# Design review: a helical minibinder against a YgiT-type zinc finger domain protein

An exposed phenylalanine on a target helix is the most distinctive feature of this site. Leucines and a tyrosine lie nearby, among many acidic and amide side chains, so a binder here must satisfy both greasy and polar neighbors. The target is a YgiT-type zinc finger domain-containing protein, and the binder is a small helical protein.

Target sequence: MSIFNLFKRSDIECPRCLGKGFVDWEDIVRLNRQLKWVPAPCAYCDAAGKVHEEMLSKVAVDCMYLTIDLPESVIEKIKEGDKETIEKGQQRELFIDQLIQYAAHHYLNKNMDAESIANLYLSTEEESALFSVTREELIQYIQGVIELKKSELN

Starting binder sequence: GMLDEYIASLEELLDKLRSGELSQKEVLSEMIKAIMVFRQKVYSEAERRGEELTDELFEAQNAFFNMFPKIEGAKDASEMADLLQRLIDRAKAL

Backbone model:
């Protein structure tokens, strides 16, 4: 350890996982990511539990698309601020948000259940090309949206 | 209104695509910005009024998300312009 490093505090406790290296359900609820994340090793700190403080200015703590299941090269590009990679992630987040609102709209205003909503969504003439999911995966996701909306009403 | 402003922004992008002022990639990026601005205004207004979105405003957004993958997959600027014109026409019909 160099004497210079003792005078420069560059690493801080990872604010996504609170130093655990693992994002659990408490973290997911705290960051309002219940429909977007599952418990997993923390991609923000690469499971180390700490990050360089510059990270806070480069990537949002709650950046939805920065997850451990991404290829390592994609994670590196996001953390480096690669504009094309970030735009694609933002686009994907936008489409997920629309799917959530689509499900909520049809549940709340049209009294539809998850299977009916999924069938309607899949029946559109335009492709859902940004979502490579099975019909069953879509139904499960939409059911999750409905359950969250029910809990918000209580 | 908000829908008219959104439509106008798409019309501007279509003109720039046809003239060559913007590339296909640049048009796609600007389309994403346009729908983000539209959504921000629409949901902010709904929250302020304590009301749900009108079917008109919901369907305008839905049309964008249904068509954007096809517009993104256009083989050239001419096909992209035709598809973007169709999106604009759908929004005007609301």
């Amino acid at each position: 350890m160099s004497i210079f490093n003792l005078f420069k505090r560059s690493d801080i406790e990872c604010p996504r996982c609170l130093g655990k290296g693992f994002v659990d359900w408490e973290d997911i609820v705290r960051l309002n990511r219940q429909l977007k994340w599952v418990p997993a090793p923390c991609a923000y700190c690469d499971a180390a539990g700490k990050v360089h403080e510059e990270m806070l200015s480069k990537v949002a703590v709650d950046c939805m698309y920065l997850t451990i299941d991404l290829p390592e090269s994609v994670i590196e590009k996001i953390k480096e601020g690669d504009k094309e990679t970030i735009e694609k992630g933002q686009q994907r987040e936008l489409f997920i948000d629309q799917l959530i609102q689509y499900a909520a709209h049809h549940y709340l205003n049209k009294n539809m259940d998850a299977e009916s909503i999924a069938n309607l969504y899949l029946s559109t003439e335009e492709e859902s090309a940004l979502f490579s999911v099975t019909r069953e995966e879509l139904i499960q996701y939409i059911q999750g949206v409905i359950e969250l909306k029910k809990s918000e009403l209580n | 209104g908000m829908l008219d402003e959104y439509i106008a922004s798409l019309e501007e992008l279509l003109d720039k695509l046809r003239s060559g002022e913007l590339s296909q990639k640049e048009v796609l990026s600007e389309m994403i910005k346009a729908i983000m601005v539209f959504r921000q205004k629409v949901y902010s207004e709904a929250e302020r009024r304590g009301e749900e979105l009108t079917d008109e405003l919901f369907e305008a957004q839905n049309a964008f998300f249904n068509m954007f993958p096809k517009i993104e997959g256009a083989k050239d600027a001419s096909e992209m312009a035709d598809l973007l014109q169709r999106l604009i026409d759908r929004a005007k019909a609301l």

The phenylalanine is the target's F95. In the starting model, binder residues F65, F68 and P69 on helix 3 pack against it. Helix 2 of the binder runs alongside, with K25 pairing with target E84 and R39 hydrogen-bonding to target Q98 and Q101. Structures and effects alike are a prediction model's reading of the interface, and no experiment has confirmed them. The starting design is the first reference.

## Step 1: M36→L + Y43→F + N62→I

On the binder's helix 2, M36 packs on target L94, and Y43 packs on and hydrogen-bonds to target Q101. On helix 3, N62 lies against target Y102. M36→L + Y43→F + N62→I in the binder, when compared with the reference, is predicted to produce much looser binding. The model finds no dependable placement, so new contacts cannot be read. Two of the mutations remove polar groups beside a polar part of the target, which may contribute. The reference stays.

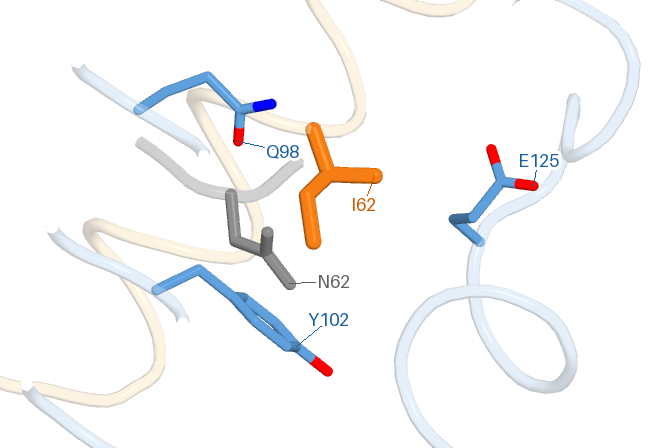
Close-up of N62→I, with the old side chain gray, the new one orange, and target residues Q98, Y102 and E125 blue. Here and below, any dashes link polar atoms that lie close in one sampled model; a bond that most other predictions lack is treated as absent in the text.

## Step 2: K25→T + Q61→S

K25, on helix 2 of the binder, forms a salt bridge with target E84. Q61, on helix 3, makes only slight contact with target Q98. Following K25→T + Q61→S, this binder is predicted to bind the target far more weakly. Again the complex has no trustworthy arrangement. Threonine carries no charge to pair with E84, a plausible part of the loss, though the two mutations are not separated. The reference is unchanged.

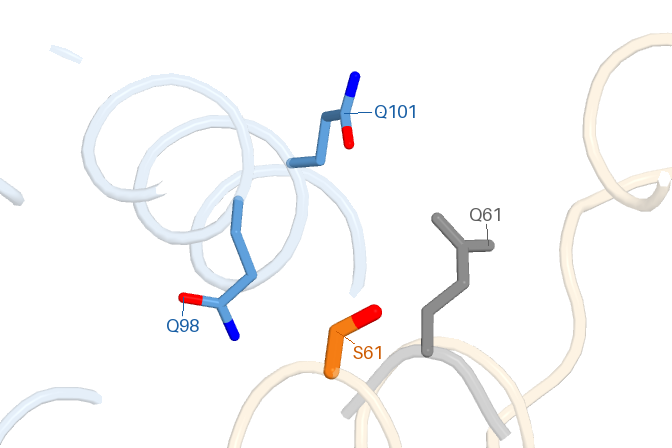
Close-up of Q61→S near target residues Q98 and Q101.

## Step 3: I35→F + R39→K + Q61→Y

I35 and R39 sit on the binder's helix 2, Q61 on helix 3. I35 grazes target L94; R39 packs on L94 and hydrogen-bonds to target Q98 and Q101; Q61 grazes Q98. I35→F + R39→K + Q61→Y in the binder: likely a far poorer binder than the reference. No reliable pose remains to show why. Two added aromatic rings may be too bulky for these positions, but that is only an inference. The reference stands.

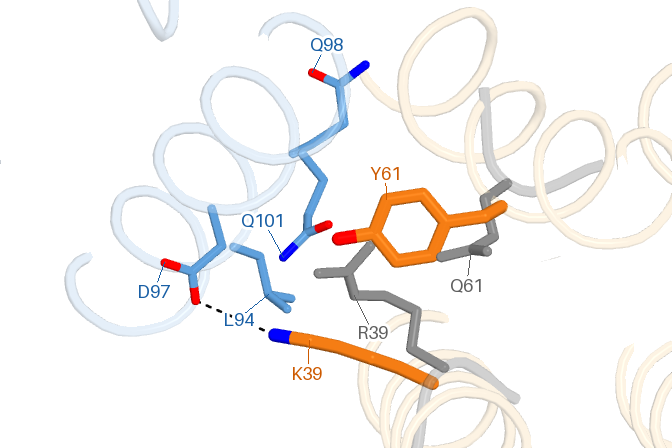
Close-up of R39→K and Q61→Y near target residues L94, D97, Q98 and Q101.

## Step 4: R49→K + E52→R + N62→Q

R49, on helix 2 of the binder, has no steady target contact. E52, in the following loop, only brushes target N109, while N62 packs on target Y102. R49→K + E52→R + N62→Q in the binder, when compared with the reference, is predicted to produce tighter binding. R52 now packs on target L108 and N109, and its side chain hydrogen-bonds to the L108 backbone. Q62 keeps Y102 and adds a hydrogen bond to target Q98; binder D55 gains one to target H105. Longer side chains at 52 and 62 probably help reach these partners, though the shares of credit are unknown. All three mutations carry forward in the new reference.

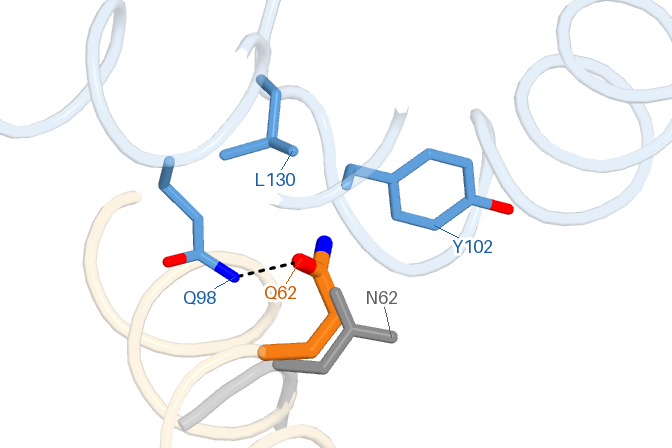
Close-up of N62→Q near target residues Q98, Y102 and L130.

## Step 5: I32→Q + I35→N + F65→W

On the binder's helix 2, I32 packs on target Q91 and L94, and I35 lightly meets L94. On helix 3, F65 packs on target L94, F95 and Q98. Following I32→Q + I35→N + F65→W, this binder is predicted to bind the target far more weakly. The interface is no longer modelled with confidence. Polar groups facing L94 are a likely cost, and tryptophan's extra bulk may be another. The step 4 design remains the reference.

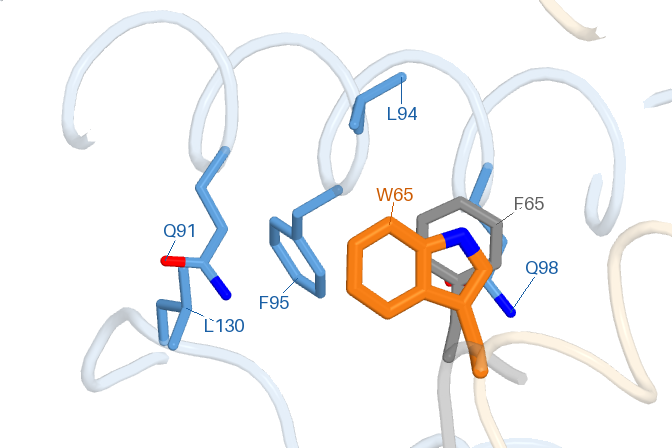
Close-up of F65→W near target residues Q91, L94, F95, Q98 and L130.

## Step 6: F58→N + P69→Y

Both residues are on the binder's helix 3. F58 packs on target Y102, H105 and H106, and P69 packs on target F95. F58→N + P69→Y in the binder: likely a far poorer binder than the reference. The model cannot settle the new side chains. Asparagine offers no ring to lie against Y102 and the histidines, which may matter, but P69→Y could share the blame. Nothing is carried forward.

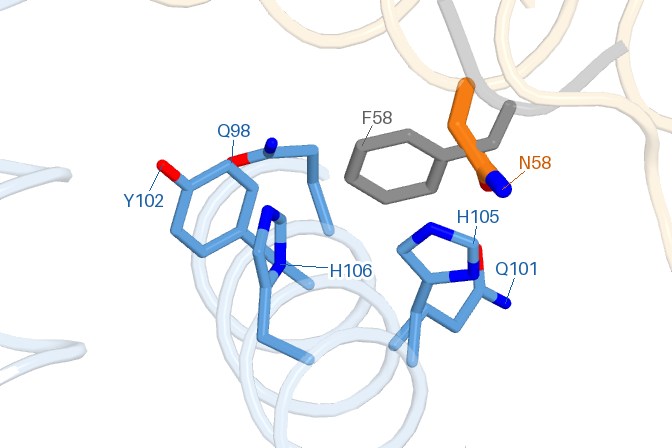
Close-up of F58→N near target residues Q98, Q101, Y102, H105 and H106.

## Step 7: I32→L + R86→E

I32, on helix 2 of the binder, packs on target Q91 and L94. R86, on helix 4, has no steady target contact. I32→L + R86→E in the binder, when compared with the reference, is predicted to produce tighter binding. L32 packs on target E87 and Q91 instead, and E86 still touches nothing. Elsewhere, binder S29 hydrogen-bonds to E87 and Q62 reaches target E125, while R39 stops packing on L94. Leucine keeps the greasy character of isoleucine in a different shape, which may suit this spot; the role of R86→E is unexplained. Both mutations enter the new reference.

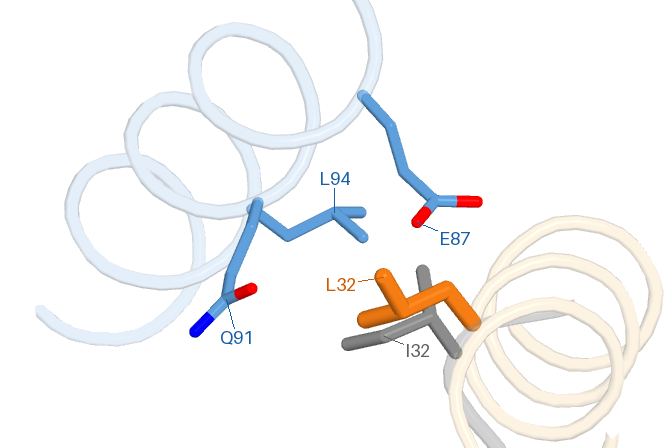
Close-up of I32→L near target residues E87, Q91 and L94.

## Step 8: S29→G + D55→S

S29, on the binder's helix 2, hydrogen-bonds to target E87. D55, at helix 3, hydrogen-bonds to target H105 and forms a salt bridge with target K110. Following S29→G + D55→S, this binder is predicted to bind the target far more weakly. The predicted arrangement becomes unreliable. Glycine has no side chain to offer E87, and serine has no charge for K110, so either loss may contribute. The step 7 design is still the reference.

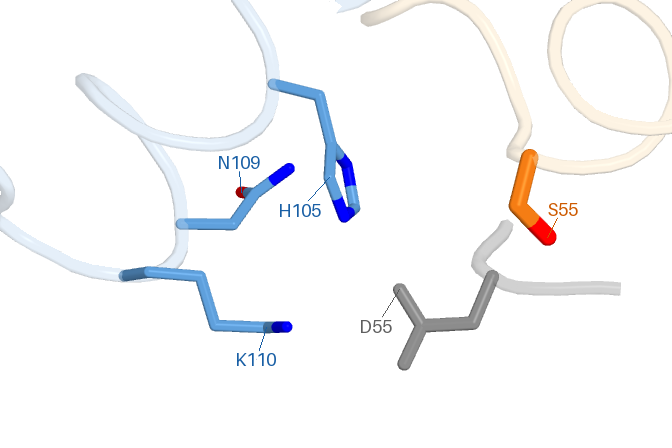
Close-up of D55→S near target residues H105, N109 and K110.

## Step 9: D55→E + N66→H + P69→L

All three residues lie on the binder's helix 3. D55 engages target H105 and K110. N66 hydrogen-bonds to target E125 and to the backbone of target E126 and E127. P69 packs on target F95 and L130. D55→E + N66→H + P69→L in the binder: likely a far poorer binder than the reference. Yet E55 keeps both partners, and L69 keeps its own and adds E126. H66 packs on E126 and E127 and hydrogen-bonds to E127, losing the earlier bonds to E125 and the backbone. Contacts by L32, R39 and R52 also thin out. Those losses may matter, but the contacts do not fully explain so large a drop. The reference holds.

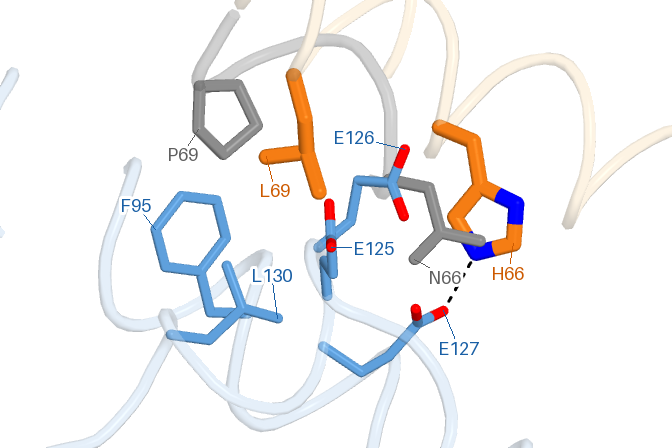
Close-up of N66→H and P69→L near target residues F95, E125, E126, E127 and L130.

## Step 10: Y43→A + F65→Y + K70→R

Y43, on helix 2 of the binder, packs on target Q101. On helix 3, F65 covers target L94, F95 and Q98, and K70 forms a salt bridge with target E126. Y43→A + F65→Y + K70→R in the binder, when compared with the reference, is predicted to produce much looser binding. No firm pose survives. Alanine removes most of the surface facing Q101, and tyrosine puts a hydroxyl into a greasy contact; either may hurt. K70→R preserves charge, so its part is unclear. The reference does not change.

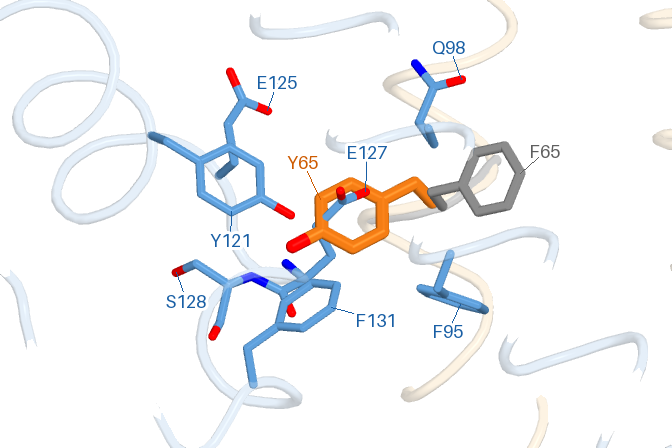
Close-up of F65→Y, laid onto the earlier design's pose, near target residues F95, Q98, Y121, E125, E127, S128 and F131.

## Step 11: R39→K + Q62→V + E72→D

On the binder's helix 2, R39 hydrogen-bonds to target Q98. On helix 3, Q62 hydrogen-bonds to target Q98, E125 and E127 and packs on Y102 and E125, while E72 pairs with target K88 and hydrogen-bonds to target Q91. Following R39→K + Q62→V + E72→D, this binder is predicted to bind the target far more weakly. K39 keeps Q98 and gains Q101, but V62 retains only Y102, and D72 has no steady contact. Valine cannot hydrogen-bond through its side chain, and aspartate is shorter than glutamate, so both changes plausibly cost binding. The reference remains in place.

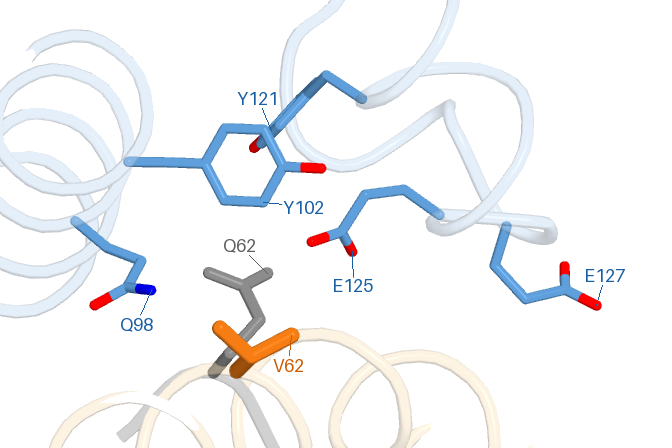
Close-up of Q62→V near target residues Q98, Y102, Y121, E125 and E127.

## Step 12: T54→Y + N66→H + E72→Y

T54, in the binder loop before helix 3, slightly touches target H105. N66 hydrogen-bonds to target E125 and to the backbone of E126 and E127; E72 engages target K88 and Q91. T54→Y + N66→H + E72→Y in the binder: likely a far poorer binder than the reference. The new contacts are too uncertain to interpret. Tyrosine lacks the negative charge that pairs with K88, one possible reason among several. The reference is kept.

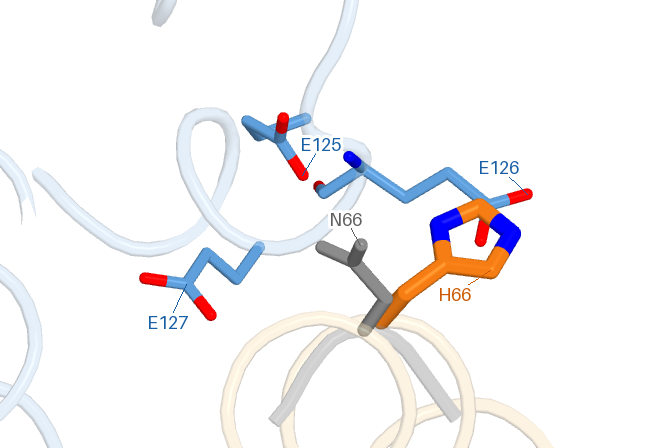
Close-up of N66→H, laid onto the earlier design's pose, near target residues E125, E126 and E127.

## Step 13: Y43→H + F58→Q + N66→Y

Y43, on the binder's helix 2, packs on target Q101. On helix 3, F58 packs on target Y102, H105 and H106, and N66 holds E125 and the backbone of E126 and E127. Y43→H + F58→Q + N66→Y in the binder, when compared with the reference, is predicted to produce much looser binding. The model offers no settled interface. Glutamine gives up the aromatic surface at 58, while tyrosine at 66 is far larger than asparagine; both may contribute. The same reference continues.

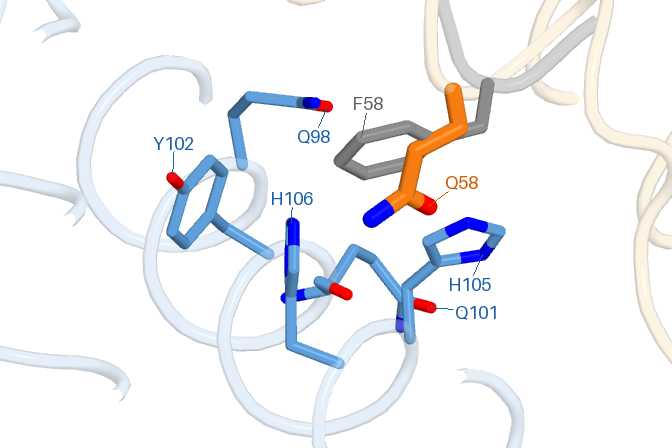
Close-up of F58→Q, laid onto the earlier design's pose, near target residues Q98, Q101, Y102, H105 and H106.

## Step 14: S29→Y + R39→Q

Both residues sit on helix 2 of the binder, where S29 hydrogen-bonds to target E87 and R39 to target Q98. Following S29→Y + R39→Q, this binder is predicted to bind the target far more weakly. Its docking is left unresolved. Tyrosine is much bulkier than serine, and glutamine lacks arginine's charge and length, so either could disturb the helix's fit. The reference is retained.

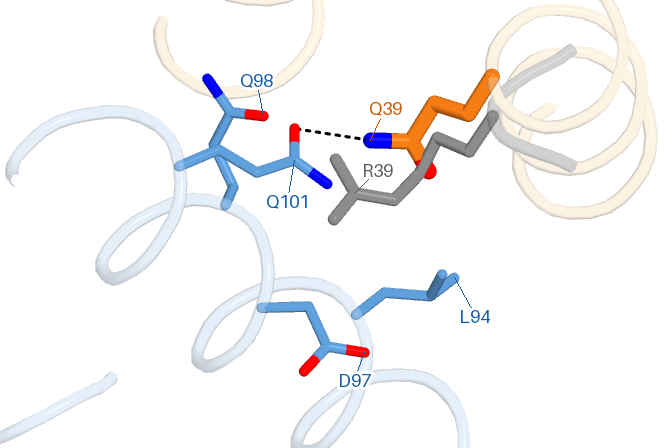
Close-up of R39→Q near target residues L94, D97, Q98 and Q101.

## Step 15: L3→F + Q62→N + N66→Q

L3, on the binder's helix 1, has no steady target contact. On helix 3, Q62 bonds to target Q98, E125 and E127 and packs on Y102 and E125; N66 bonds to E125 and the backbone of E126 and E127. L3→F + Q62→N + N66→Q in the binder: likely a poorer binder than the reference. F3 still touches nothing, N62 keeps only Y102, and Q66 hydrogen-bonds to target T124 instead. The backbone hydrogen bond from binder L53 to target N109 also disappears. Asparagine's shorter reach at 62 may explain part of the loss. The step 7 design stays ahead.

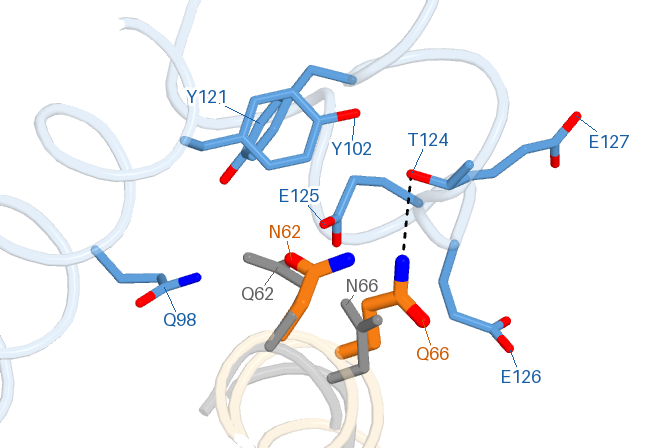
Close-up of Q62→N and N66→Q near target residues Q98, Y102, Y121, T124, E125, E126 and E127.

## The resulting design

The best design is the one from step 7, carrying I32→L, R49→K, E52→R, N62→Q and R86→E. It is predicted to bind far more strongly than the starting design.

Final binder sequence: GMLDEYIASLEELLDKLRSGELSQKEVLSEMLKAIMVFRQKVYSEAERKGERLTDELFEAQQAFFNMFPKIEGAKDASEMADLLQELIDRAKAL

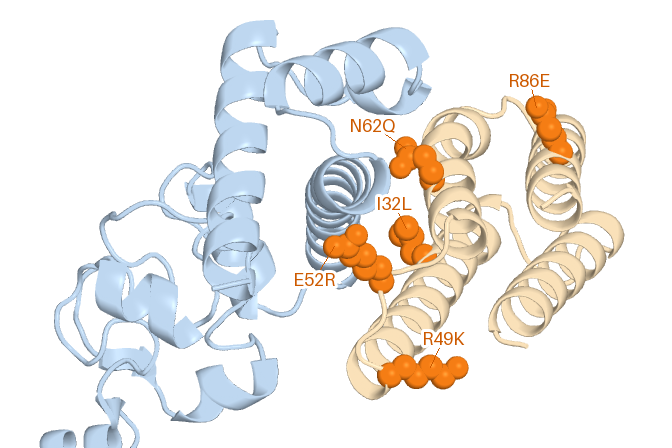
The whole final complex, with the target pale blue, the binder pale orange, and side chains that differ from the start shown as orange spheres.

## What this target wants from a binder

The predictions favor an aromatic and greasy core on binder helix 3. Phenylalanine at 58 faces target Y102, H105 and H106, and phenylalanine at 65 covers L94, F95 and Q98. Polar replacements at 58, and tryptophan or tyrosine at 65, appear only in losing combinations. F68 and P69 complete the cover over F95. On helix 2, leucine at 32 and methionine at 36 suit the greasy strip.

Around that core, the predictions favor side chains matched in length and polarity. Glutamine at 62 can reach Q98, E125 and E127; isoleucine, valine and asparagine all accompany weaker predictions there. Asparagine at 66 is best left alone, since histidine, tyrosine and glutamine all coincide with losses. Arginine at 39 and tyrosine at 43 also look worth keeping, as does serine at 29.

Charge should answer charge: lysine at 25 and 70 for E84 and E126, aspartate at 55 for K110, and glutamate at 72 for K88. Arginine at 52 adds a useful hold on L108 and N109. The predictions advise against trimming these polar contacts or adding bulk beside them. Because mutations were always tested together, each preference is a well-supported guess rather than an isolated effect, and preserved contacts alone do not guarantee a good prediction, as step 9 shows.